User: The target is a putative pterin-4-alpha-carbinolamine dehydratase: MEDFEKEIKDLAGWEKVENKLKKDFKFKDFIEAFSFVTRIALISEKMNHHPDITISYNSVHIDLTTHDINSVSKNDIILAGKIEELI

The starting binder is an antibody Fv: VH: EVQLVESGGGLVQPGGSLRLSCAASGFTEEDAYTNWVRQAPGKGLEWVSYISSSGSSKYYADSVKGRFTISRDNAKNSLYLQMNSLRAEDTAVYYCARESYEWVGIRHFSIMKYWGQGTLVTVSS VL: DIVMTQSPLSLPVTPGEPASISCRSSQSLLSSNGYNYLDWYLQKPGQSPQLLIYLASNRASGVPDRFSGSGSGTDFTLKISRVEAEDVGVYYCMQDYRLYTFGQGTRLEIK

The two are predicted to dock like this:
């Protein structure tokens, strides 16, 4: 069973909390935050792996988990990495 | 200018306790993974423990599990190591070492980069 | 636990000549992401360790280009193309694949 401890440590600002991989993002305004979420949606559909996303004005909160194992999987790590590439 | 300063070292008898502190200053980035690394006199480096940026994840070398506890107070920019049930083999200079994100292409990696000057712990009767 | 083994443990070098230090791990440090989780440190006399090389081959900021790292999997090498007096100290490899483990150190001295 992999714990992904090193992989999570390499993802700046991401932390594992209660079997979820989490990060908060801050943007200049609502338009940039919403645009970011839209780009995440495209990547998520291509991967068939979907985060929980919360937008509050210029802030975006992202939770990643894999329900089958009720924990963080390699797909969560990959998606977090792809989200970081959008920045 | 970034700086890490360890304190709390000293002489203690076997079975005793000490609490080490590391004060960070000058870092513009928010909190980072931070480590304790020790070096026995005339010996090599040995990793002891690290703690995640928020303090939510803590890891220990097998040689110290159950005896040492790492913690942090991000409001004070401080890292701590509570050392209990000390043994002669715990005698060492203890370094605080802070990680930094370094880029390789479009990826970044958390790398142990900044080190303090160390604080000496001597466990002797 | 991943064991790191360095050779040689003592390395006397004439100034201006090259030096080479070997580091071997008990398990592969090559991750599925394609990177080797192996770093090199120098501890000069009386000083704290300083980062030289990260991820097998990347020089840290401020490290002279006479230092280079190479290798993959279990076998890694640090090379100094022309040793200078300021290069004396103890060189450590460290694995960063699962927690951290240092090698025993290689003491580089000018003869």
């Amino acid at each position: 069973m992999e714990d992904f401890e090193k992989e999570i440590k390499d993802l700046a600002g991401w932390e594992k909390v209660e079997n979820k991989l989490k990060k908060d993002f801050k943007f200049k305004d609502f338009i940039e935050a919403f645009s970011f979420v839209t780009r995440i949606a495209l990547i998520s559909e291509k991967m068939n792996h979907h985060p929980d996303i919360t937008i509050s004005y210029n802030s975006v909160h992202i939770d990643l988990t894999t329900h089958d194992i009720n924990s963080v999987s390699k797909n969560d790590i990959i998606l977090a990495g792809k989200i970081e590439e959008l920045i | 200018e970034v700086q890490l300063v360890e304190s709390g070292g000293g002489l203690v008898q076997p079975g005793g306790s000490l609490r080490l502190s590391c004060a960070a200053s000058g870092f513009t980035e928010e909190d980072a993974y931070t480590n304790w690394v020790r070096q026995a006199p005339g010996k090599g480096l040995e990793w002891v423990s690290y703690i995640s940026s928020s303090g939510s994840s803590k890891y220990y070398a097998d040689s110290v599990k159950g005896r040492f506890t790492i913690s942090r107070d991000n409001a004070k920019n401080s890292l701590y190591l509570q050392m209990n049930s000390l043994r002669a083999e715990d005698t060492a200079v203890y370094y605080c070492a802070r990680e930094s994100y370094e880029w390789v292409g479009i990826r970044h990696f958390s790398i142990m980069k900044y080190w303090g000057q160390g604080t000496l712990v001597t466990v002797s009767s | 636990d991943i064991v790191m083994t360095q050779s040689p443990l003592s390395l006397p070098v004439t100034p201006g000549e090259p030096a080479s230090i070997s580091c071997r791990s008990s398990q592969s440090l090559l991750s599925s992401n394609g990177y080797n989780y192996l770093d090199w440190y120098l501890q000069k006399p009386g000083q704290s360790p300083q980062l030289l090389i990260y991820l097998a081959s990347n020089r840290a900021s401020g490290v002279p280009d006479r230092f280079s790292g190479s290798g993959s999997g279990t076998d890694f090498t640090l090379k100094i193309s022309r040793v200078e007096a300021e290069d004396v100290g103890v060189y450590y490899c460290m694995q960063d694949y699962r927690l951290y483990t240092f090698g025993q150190g290689t003491r580089l001295e000018i003869k």

Where do they meet?

Model: The site runs from a target helix carrying Glu5, Lys6, Lys9 and Asp10, through a loop, into a strand at Glu15. Target Lys9 is surrounded by VH Tyr33, Glu99, Tyr101 and Ser110 and VL Tyr100. VL Tyr37 and Asp96 meet target Lys6, while CDR-H2 reaches target Glu5 and Glu15. Numbering is sequential along each chain. All structures and binding effects here come from a prediction model, not from laboratory measurement.

User: With the starting design as the reference, what does VH Y101N do?

Model: It is predicted to destabilize the complex greatly. In CDR-H3, Tyr101 hydrogen-bonds to the backbone of target Lys9 and lies against target Asp10 and Ala12. The asparagine variant cannot be placed reliably, perhaps because a short amide cannot replace the ring's broad surface.

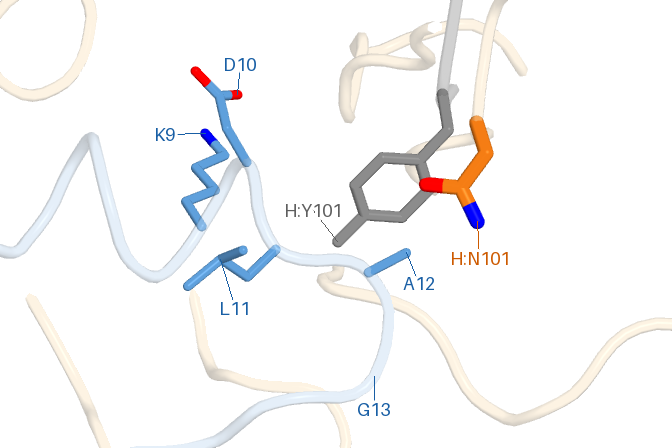
VH Y101N, with the old side chain gray, the new one orange and target Lys9 through Gly13 blue. These views use one predicted model apiece and draw its polar contacts as dashes; the description keeps to bonds found in a majority of the models.

User: And VH Y101L?

Model: This is predicted to destabilize the complex too, though less than asparagine, and the binding mode is again uncertain. Leucine may preserve some of tyrosine's packing, but it has neither the flat ring nor the hydroxyl.

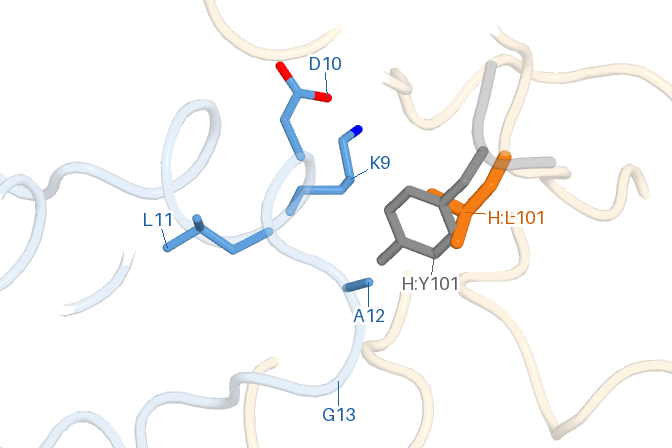
VH Y101L beside target Lys9 through Gly13.

User: What about VH S56W with VH S110Y?

Model: The pair is predicted to destabilize the complex. VH Ser56 only grazes target Glu15 and Lys16, whereas VH Ser110 rests against target Lys9 and makes backbone hydrogen bonds to target Lys6 and Asp10. No dependable arrangement emerges for the variant. A ring at 110 could crowd that close approach, but the two effects are not separated.

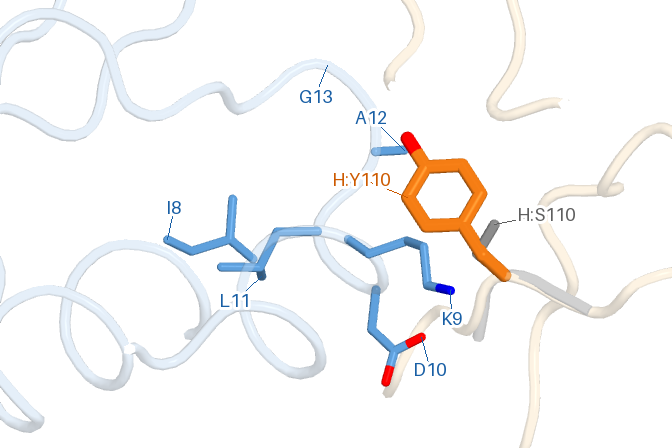
VH S110Y, overlaid on the reference pose, with target Ile8 through Gly13.

User: How does VH Y33W fare?

Model: Predicted stability is essentially unchanged, so the reference stays. Tryptophan lies against target Lys9 just as tyrosine does in this CDR-H1 position. Either aromatic face seems able to support the lysine's hydrocarbon stem.

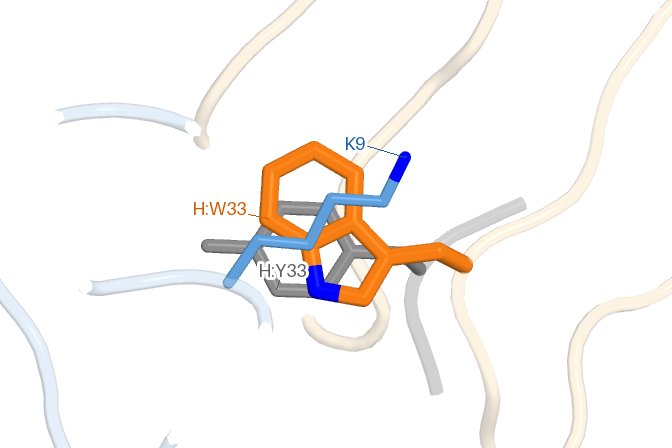
VH Y33W next to target Lys9.

User: And VH Y33R together with VH Y50F?

Model: Together they are predicted to destabilize the complex severely, leaving no trustworthy pose. Arginine puts a positive charge where VH Tyr33 meets target Lys9, and phenylalanine lacks the hydroxyl that lets VH Tyr50 hydrogen-bond to target Glu5. Either change could contribute.

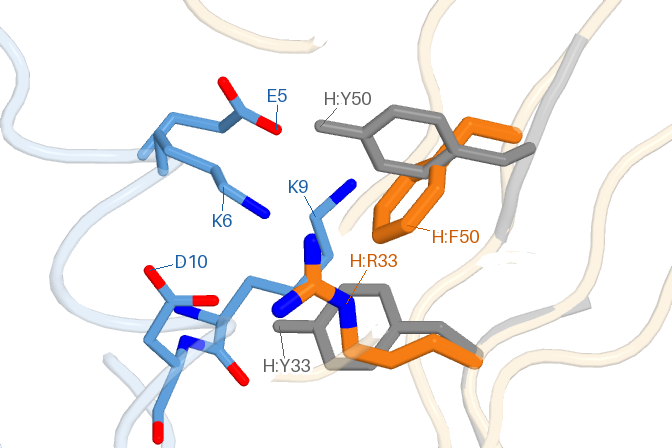
VH Y33R and Y50F, overlaid on the reference pose, with target Glu5, Lys6, Lys9 and Asp10.

User: What happens with VL L99Y?

Model: The complex is predicted to be about as stable as before, and the substitution is not kept. In CDR-L3, Leu99 brushes target Glu5, while tyrosine brushes target Asp3. Neighboring VL Arg98 gains a salt bridge to that aspartate, with no evident net benefit.

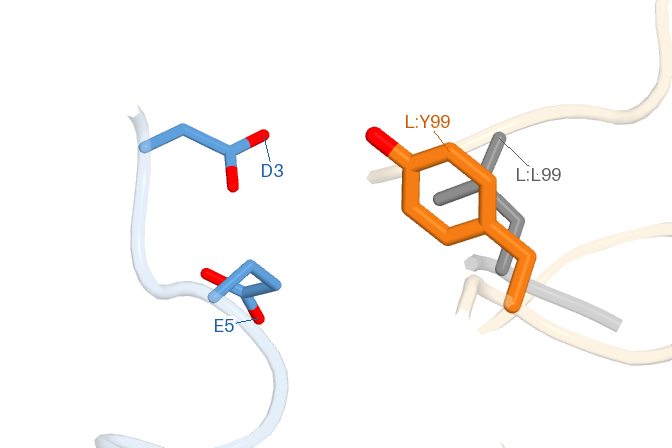
VL L99Y with target Asp3 and Glu5.

User: What does VH E99D do?

Model: It is predicted to stabilize the complex, and this variant becomes the reference. Both acids form a salt bridge from CDR-H3 to target Lys9, and VH Ser56 now gains a hydrogen bond to target Glu15. Aspartate is one methylene shorter, so it may hold the same charge pair with less flexibility or a better fit.

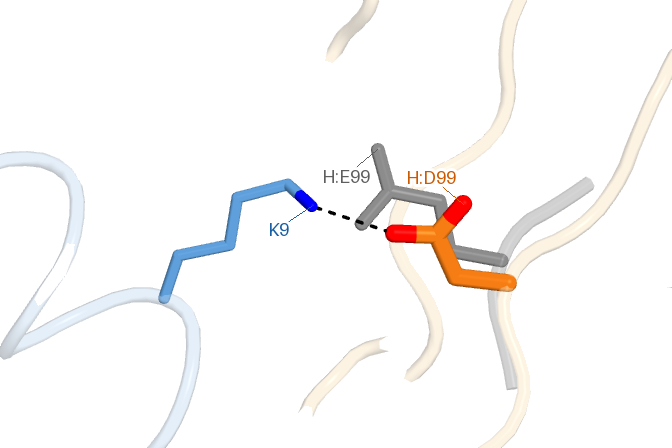
VH E99D beside target Lys9.

User: How about VH S57N with VH H108N?

Model: This variant is predicted to stabilize the complex, so both substitutions join E99D in the reference. VH Ser57 has no lasting target contact, but Asn57 hydrogen-bonds to the backbone of target Lys16, plausibly through its longer reach. VH His108 bonds to the backbone of target Asp10 and lies against Leu11 and Ala12, whereas Asn108 only skims that stretch. Elsewhere, VL Asp96 gains a salt bridge to target Lys9, and VH Ser56 loses its bond to target Glu15. Neither substitution can be credited alone.

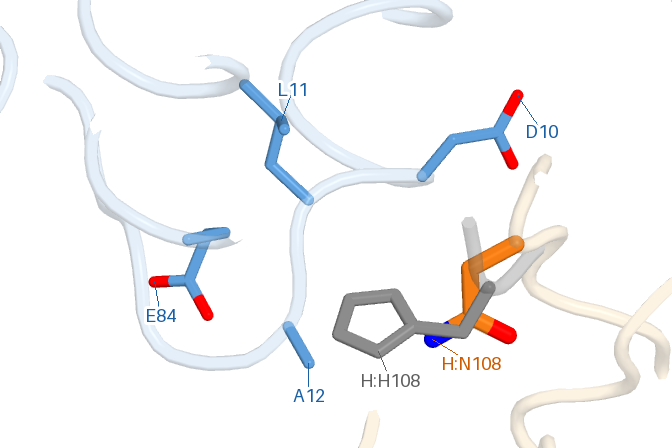
VH H108N with target Asp10, Leu11, Ala12 and Glu84.

User: And VH S52G with VH S56D?

Model: They are predicted to destabilize the complex. Glycine removes the hydrogen bond and packing between VH Ser52 and target Glu15, while VH Asp56 replaces a light touch with a negative charge near that same glutamate. Both changes look unfavorable for an acidic partner. VH Asp31 gains contact with target Gly13, but VL Asp96 loses its bridge to target Lys9.

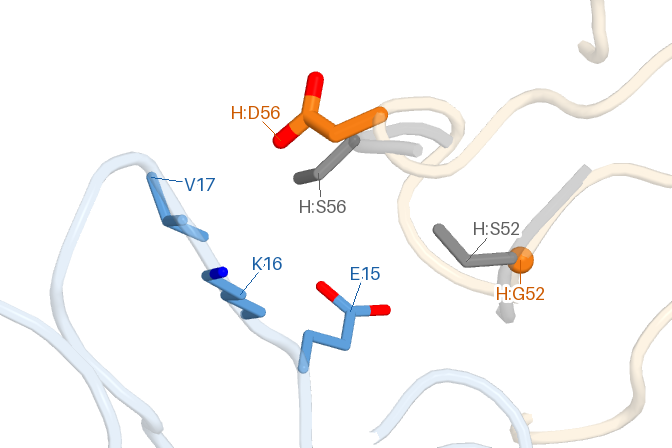
VH S52G and S56D with target Glu15, Lys16 and Val17.

User: What comes of VH Y33L plus VL L99I?

Model: The combination is predicted to destabilize the complex sharply, and its geometry is unresolved. VL Leu99 hardly meets the target, so losing the VH Tyr33 ring against target Lys9 is the likelier cause, although this variant does not isolate it.

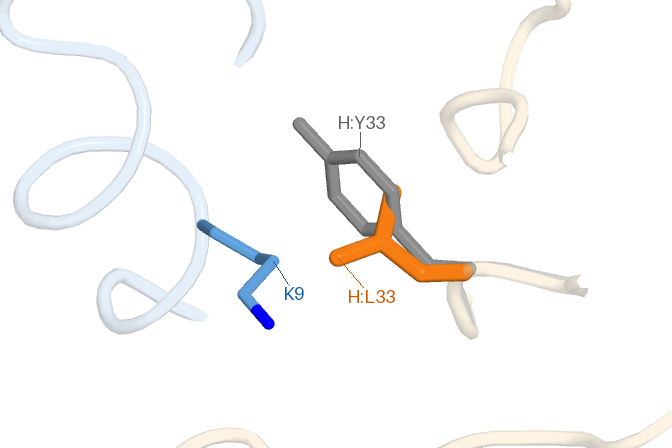
VH Y33L next to target Lys9.

User: And VH Y33H alone?

Model: Histidine is predicted to destabilize the complex greatly, with no reliable placement of the binder. Since tryptophan is tolerated here, the packing against target Lys9 seems to need a large aromatic face, and histidine's ring is smaller and more polar.

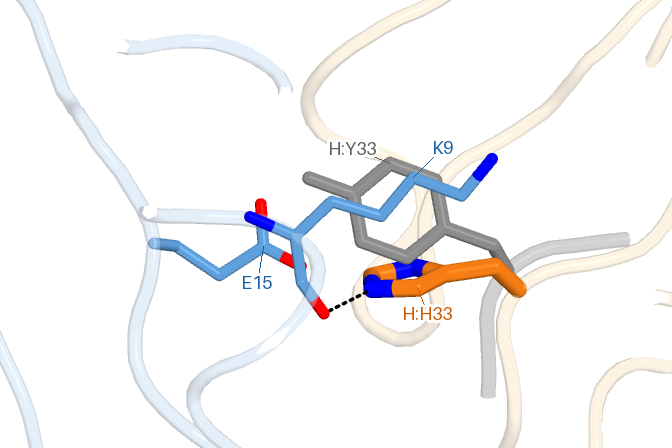
VH Y33H with target Lys9 and Glu15.

User: What about VH Y50L?

Model: That substitution is predicted to destabilize the complex. In the reference, this CDR-H2 tyrosine hydrogen-bonds to target Glu5 and presses against target Lys9. Leucine cannot make the bond and scarcely reaches the lysine, which probably explains the loss.

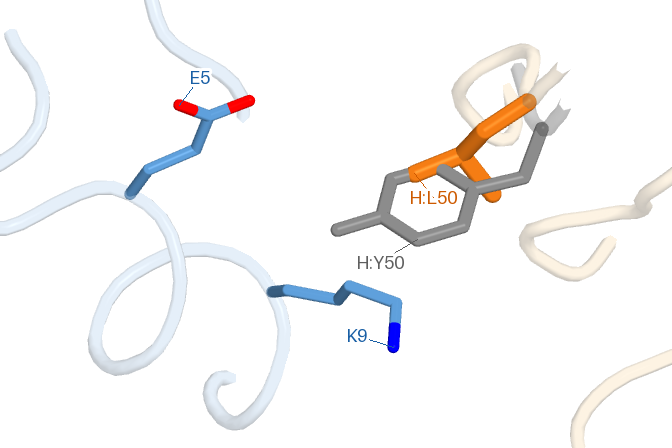
VH Y50L with target Glu5 and Lys9.

User: How does VH S110W fare?

Model: It is predicted to destabilize the complex strongly. Tryptophan keeps serine's contact with target Lys9 but loses the backbone hydrogen bond to target Asp10. VH Tyr101 also loses its bond to the target Lys9 backbone and its packing with Asp10, and VL Asp96 stops packing against target Lys6. New packing by VL Tyr37 and Leu99, against target Asp10 and Glu5 respectively, does not compensate. The bulky ring seems to disturb its neighbors.

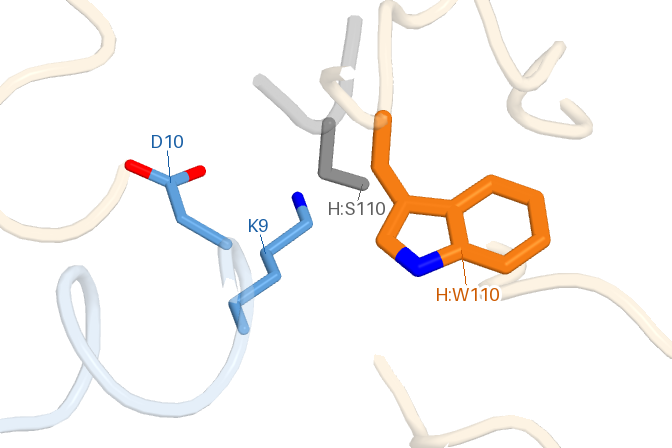
VH S110W beside target Lys9 and Asp10.

User: What do VH S53K and VH Y59L do together?

Model: They are predicted to destabilize the complex by a wide margin. VH Lys53 keeps serine's backbone hydrogen bond to target Glu15, packs against it and adds a bond to the backbone of target Trp14. VH Leu59 contacts target Glu5, as tyrosine does. VH Ser56 regains its bond to target Glu15, while VL Asp96 loses its bridge to target Lys9. These contacts do not readily explain so large a loss.

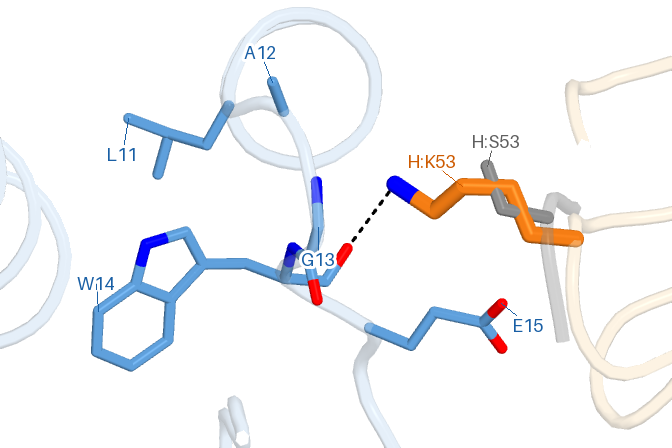
VH S53K with target Leu11 through Glu15.

User: And VH N57R with VL Y100P?

Model: This pair is predicted to destabilize the complex severely. VH Arg57 gives up the bond to the target Lys16 backbone and merely grazes target Asp10, while proline removes the hydrogen bond from VL Tyr100 to target Lys9. The binder shifts, costing VH Tyr50 its bond to target Glu5 and its packing against Lys9, and VH Ser53 its backbone bond to target Glu15. Arginine's bulk, the missing tyrosine or proline's constraint on CDR-L3 could be responsible.

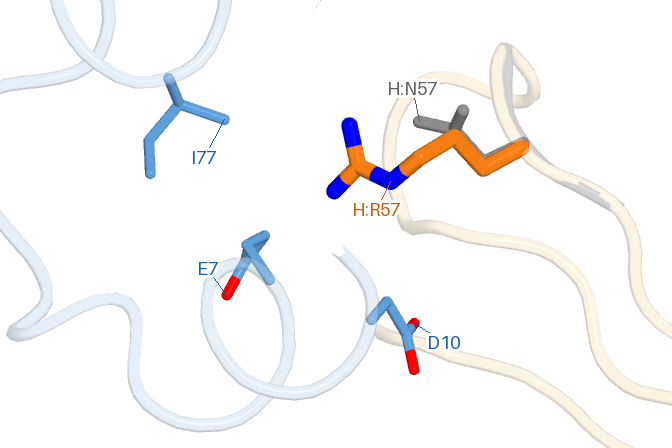
VH N57R, with the reference binder overlaid on the new pose, and target Glu7, Asp10 and Ile77.

User: What about VH S54K with VL Y97K?

Model: The variant is predicted to stabilize the complex and becomes the reference. VH Lys54 keeps the backbone hydrogen bond to target Glu15 and trades serine's side-chain bond for packing. VH Ser56 also closes on that glutamate, gaining packing and both backbone and side-chain hydrogen bonds. VL Lys97, like the tyrosine, only brushes target Lys6. Positive charge near target Glu15 may help, but no salt bridge appears there, and neither substitution is tested alone.

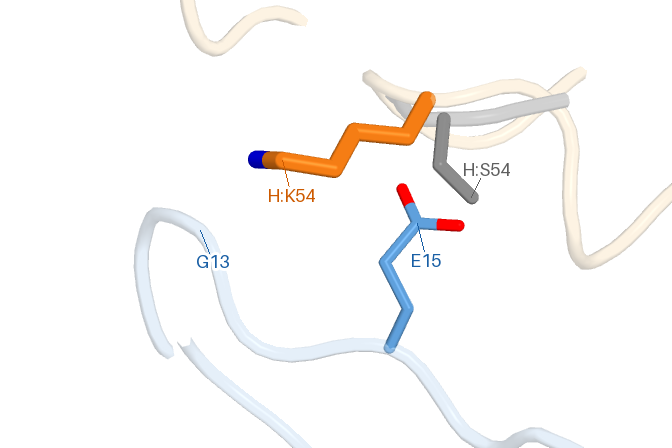
VH S54K with target Gly13 and Glu15.

User: And VH D31P with VH S52G?

Model: These are predicted to destabilize the complex greatly. VH Asp31 rests against target Gly13 and VH Ser52 hydrogen-bonds to target Glu15, but neither replacement keeps a stable contact. A new bond from VH Lys54 to the target Gly13 backbone does not make up the difference. Both variants containing S52G lose ground, which suggests the serine matters, though proline may also distort CDR-H1.

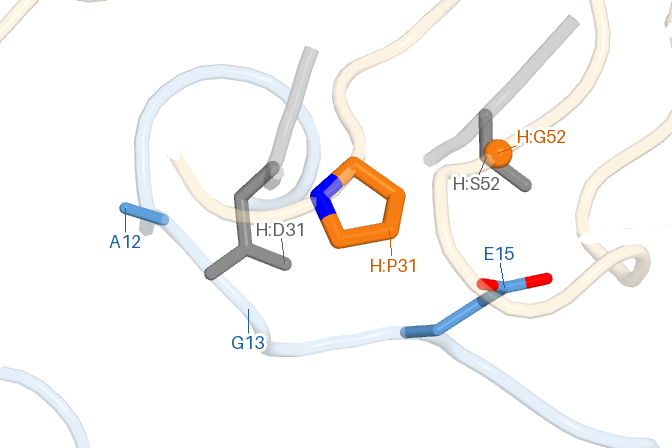
VH D31P and S52G with target Ala12, Gly13 and Glu15.

User: Which design is best overall?

Model: The one carrying VH S54K, S57N, E99D and H108N with VL Y97K. Its complex is predicted to be far more stable than the starting one, and its interface is modelled with confidence.

Its sequence is: VH: EVQLVESGGGLVQPGGSLRLSCAASGFTEEDAYTNWVRQAPGKGLEWVSYISSKGSNKYYADSVKGRFTISRDNAKNSLYLQMNSLRAEDTAVYYCARDSYEWVGIRNFSIMKYWGQGTLVTVSS VL: DIVMTQSPLSLPVTPGEPASISCRSSQSLLSSNGYNYLDWYLQKPGQSPQLLIYLASNRASGVPDRFSGSGSGTDFTLKISRVEAEDVGVYYCMQDKRLYTFGQGTRLEIK

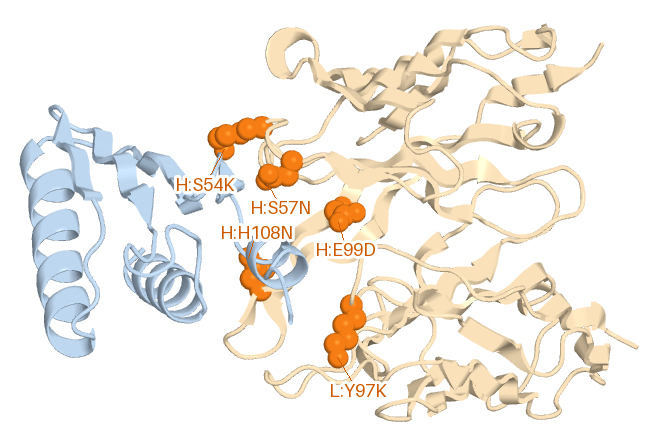
The whole final complex, with the target pale blue, the binder pale orange and side chains that differ from the start as orange spheres.

User: What does this target want from a binder?

Model: The predictions favor enclosing target Lys9 with aromatic rings and acids: tyrosine or tryptophan at VH 33, tyrosines at VH 50 and 101, and aspartate in preference to glutamate at VH 99. VL Asp96 and Tyr100 complete that enclosure, and VL Tyr37 holds target Lys6 and Asp10. A small residue at VH 110 appears to let the binder's backbone approach the helix.

Along target Glu15 and Lys16, they favor hydrogen bonding from CDR-H2, with serines at VH 52, 53 and 56, lysine at 54 and asparagine at 57, although that evidence comes from paired substitutions.

They disfavor smaller or nonaromatic replacements for VH Tyr33, Tyr50 and Tyr101, and bulky rings at VH 110. More tentatively, they argue against removing the VH Ser52 hydroxyl or placing an acid beside target Glu15.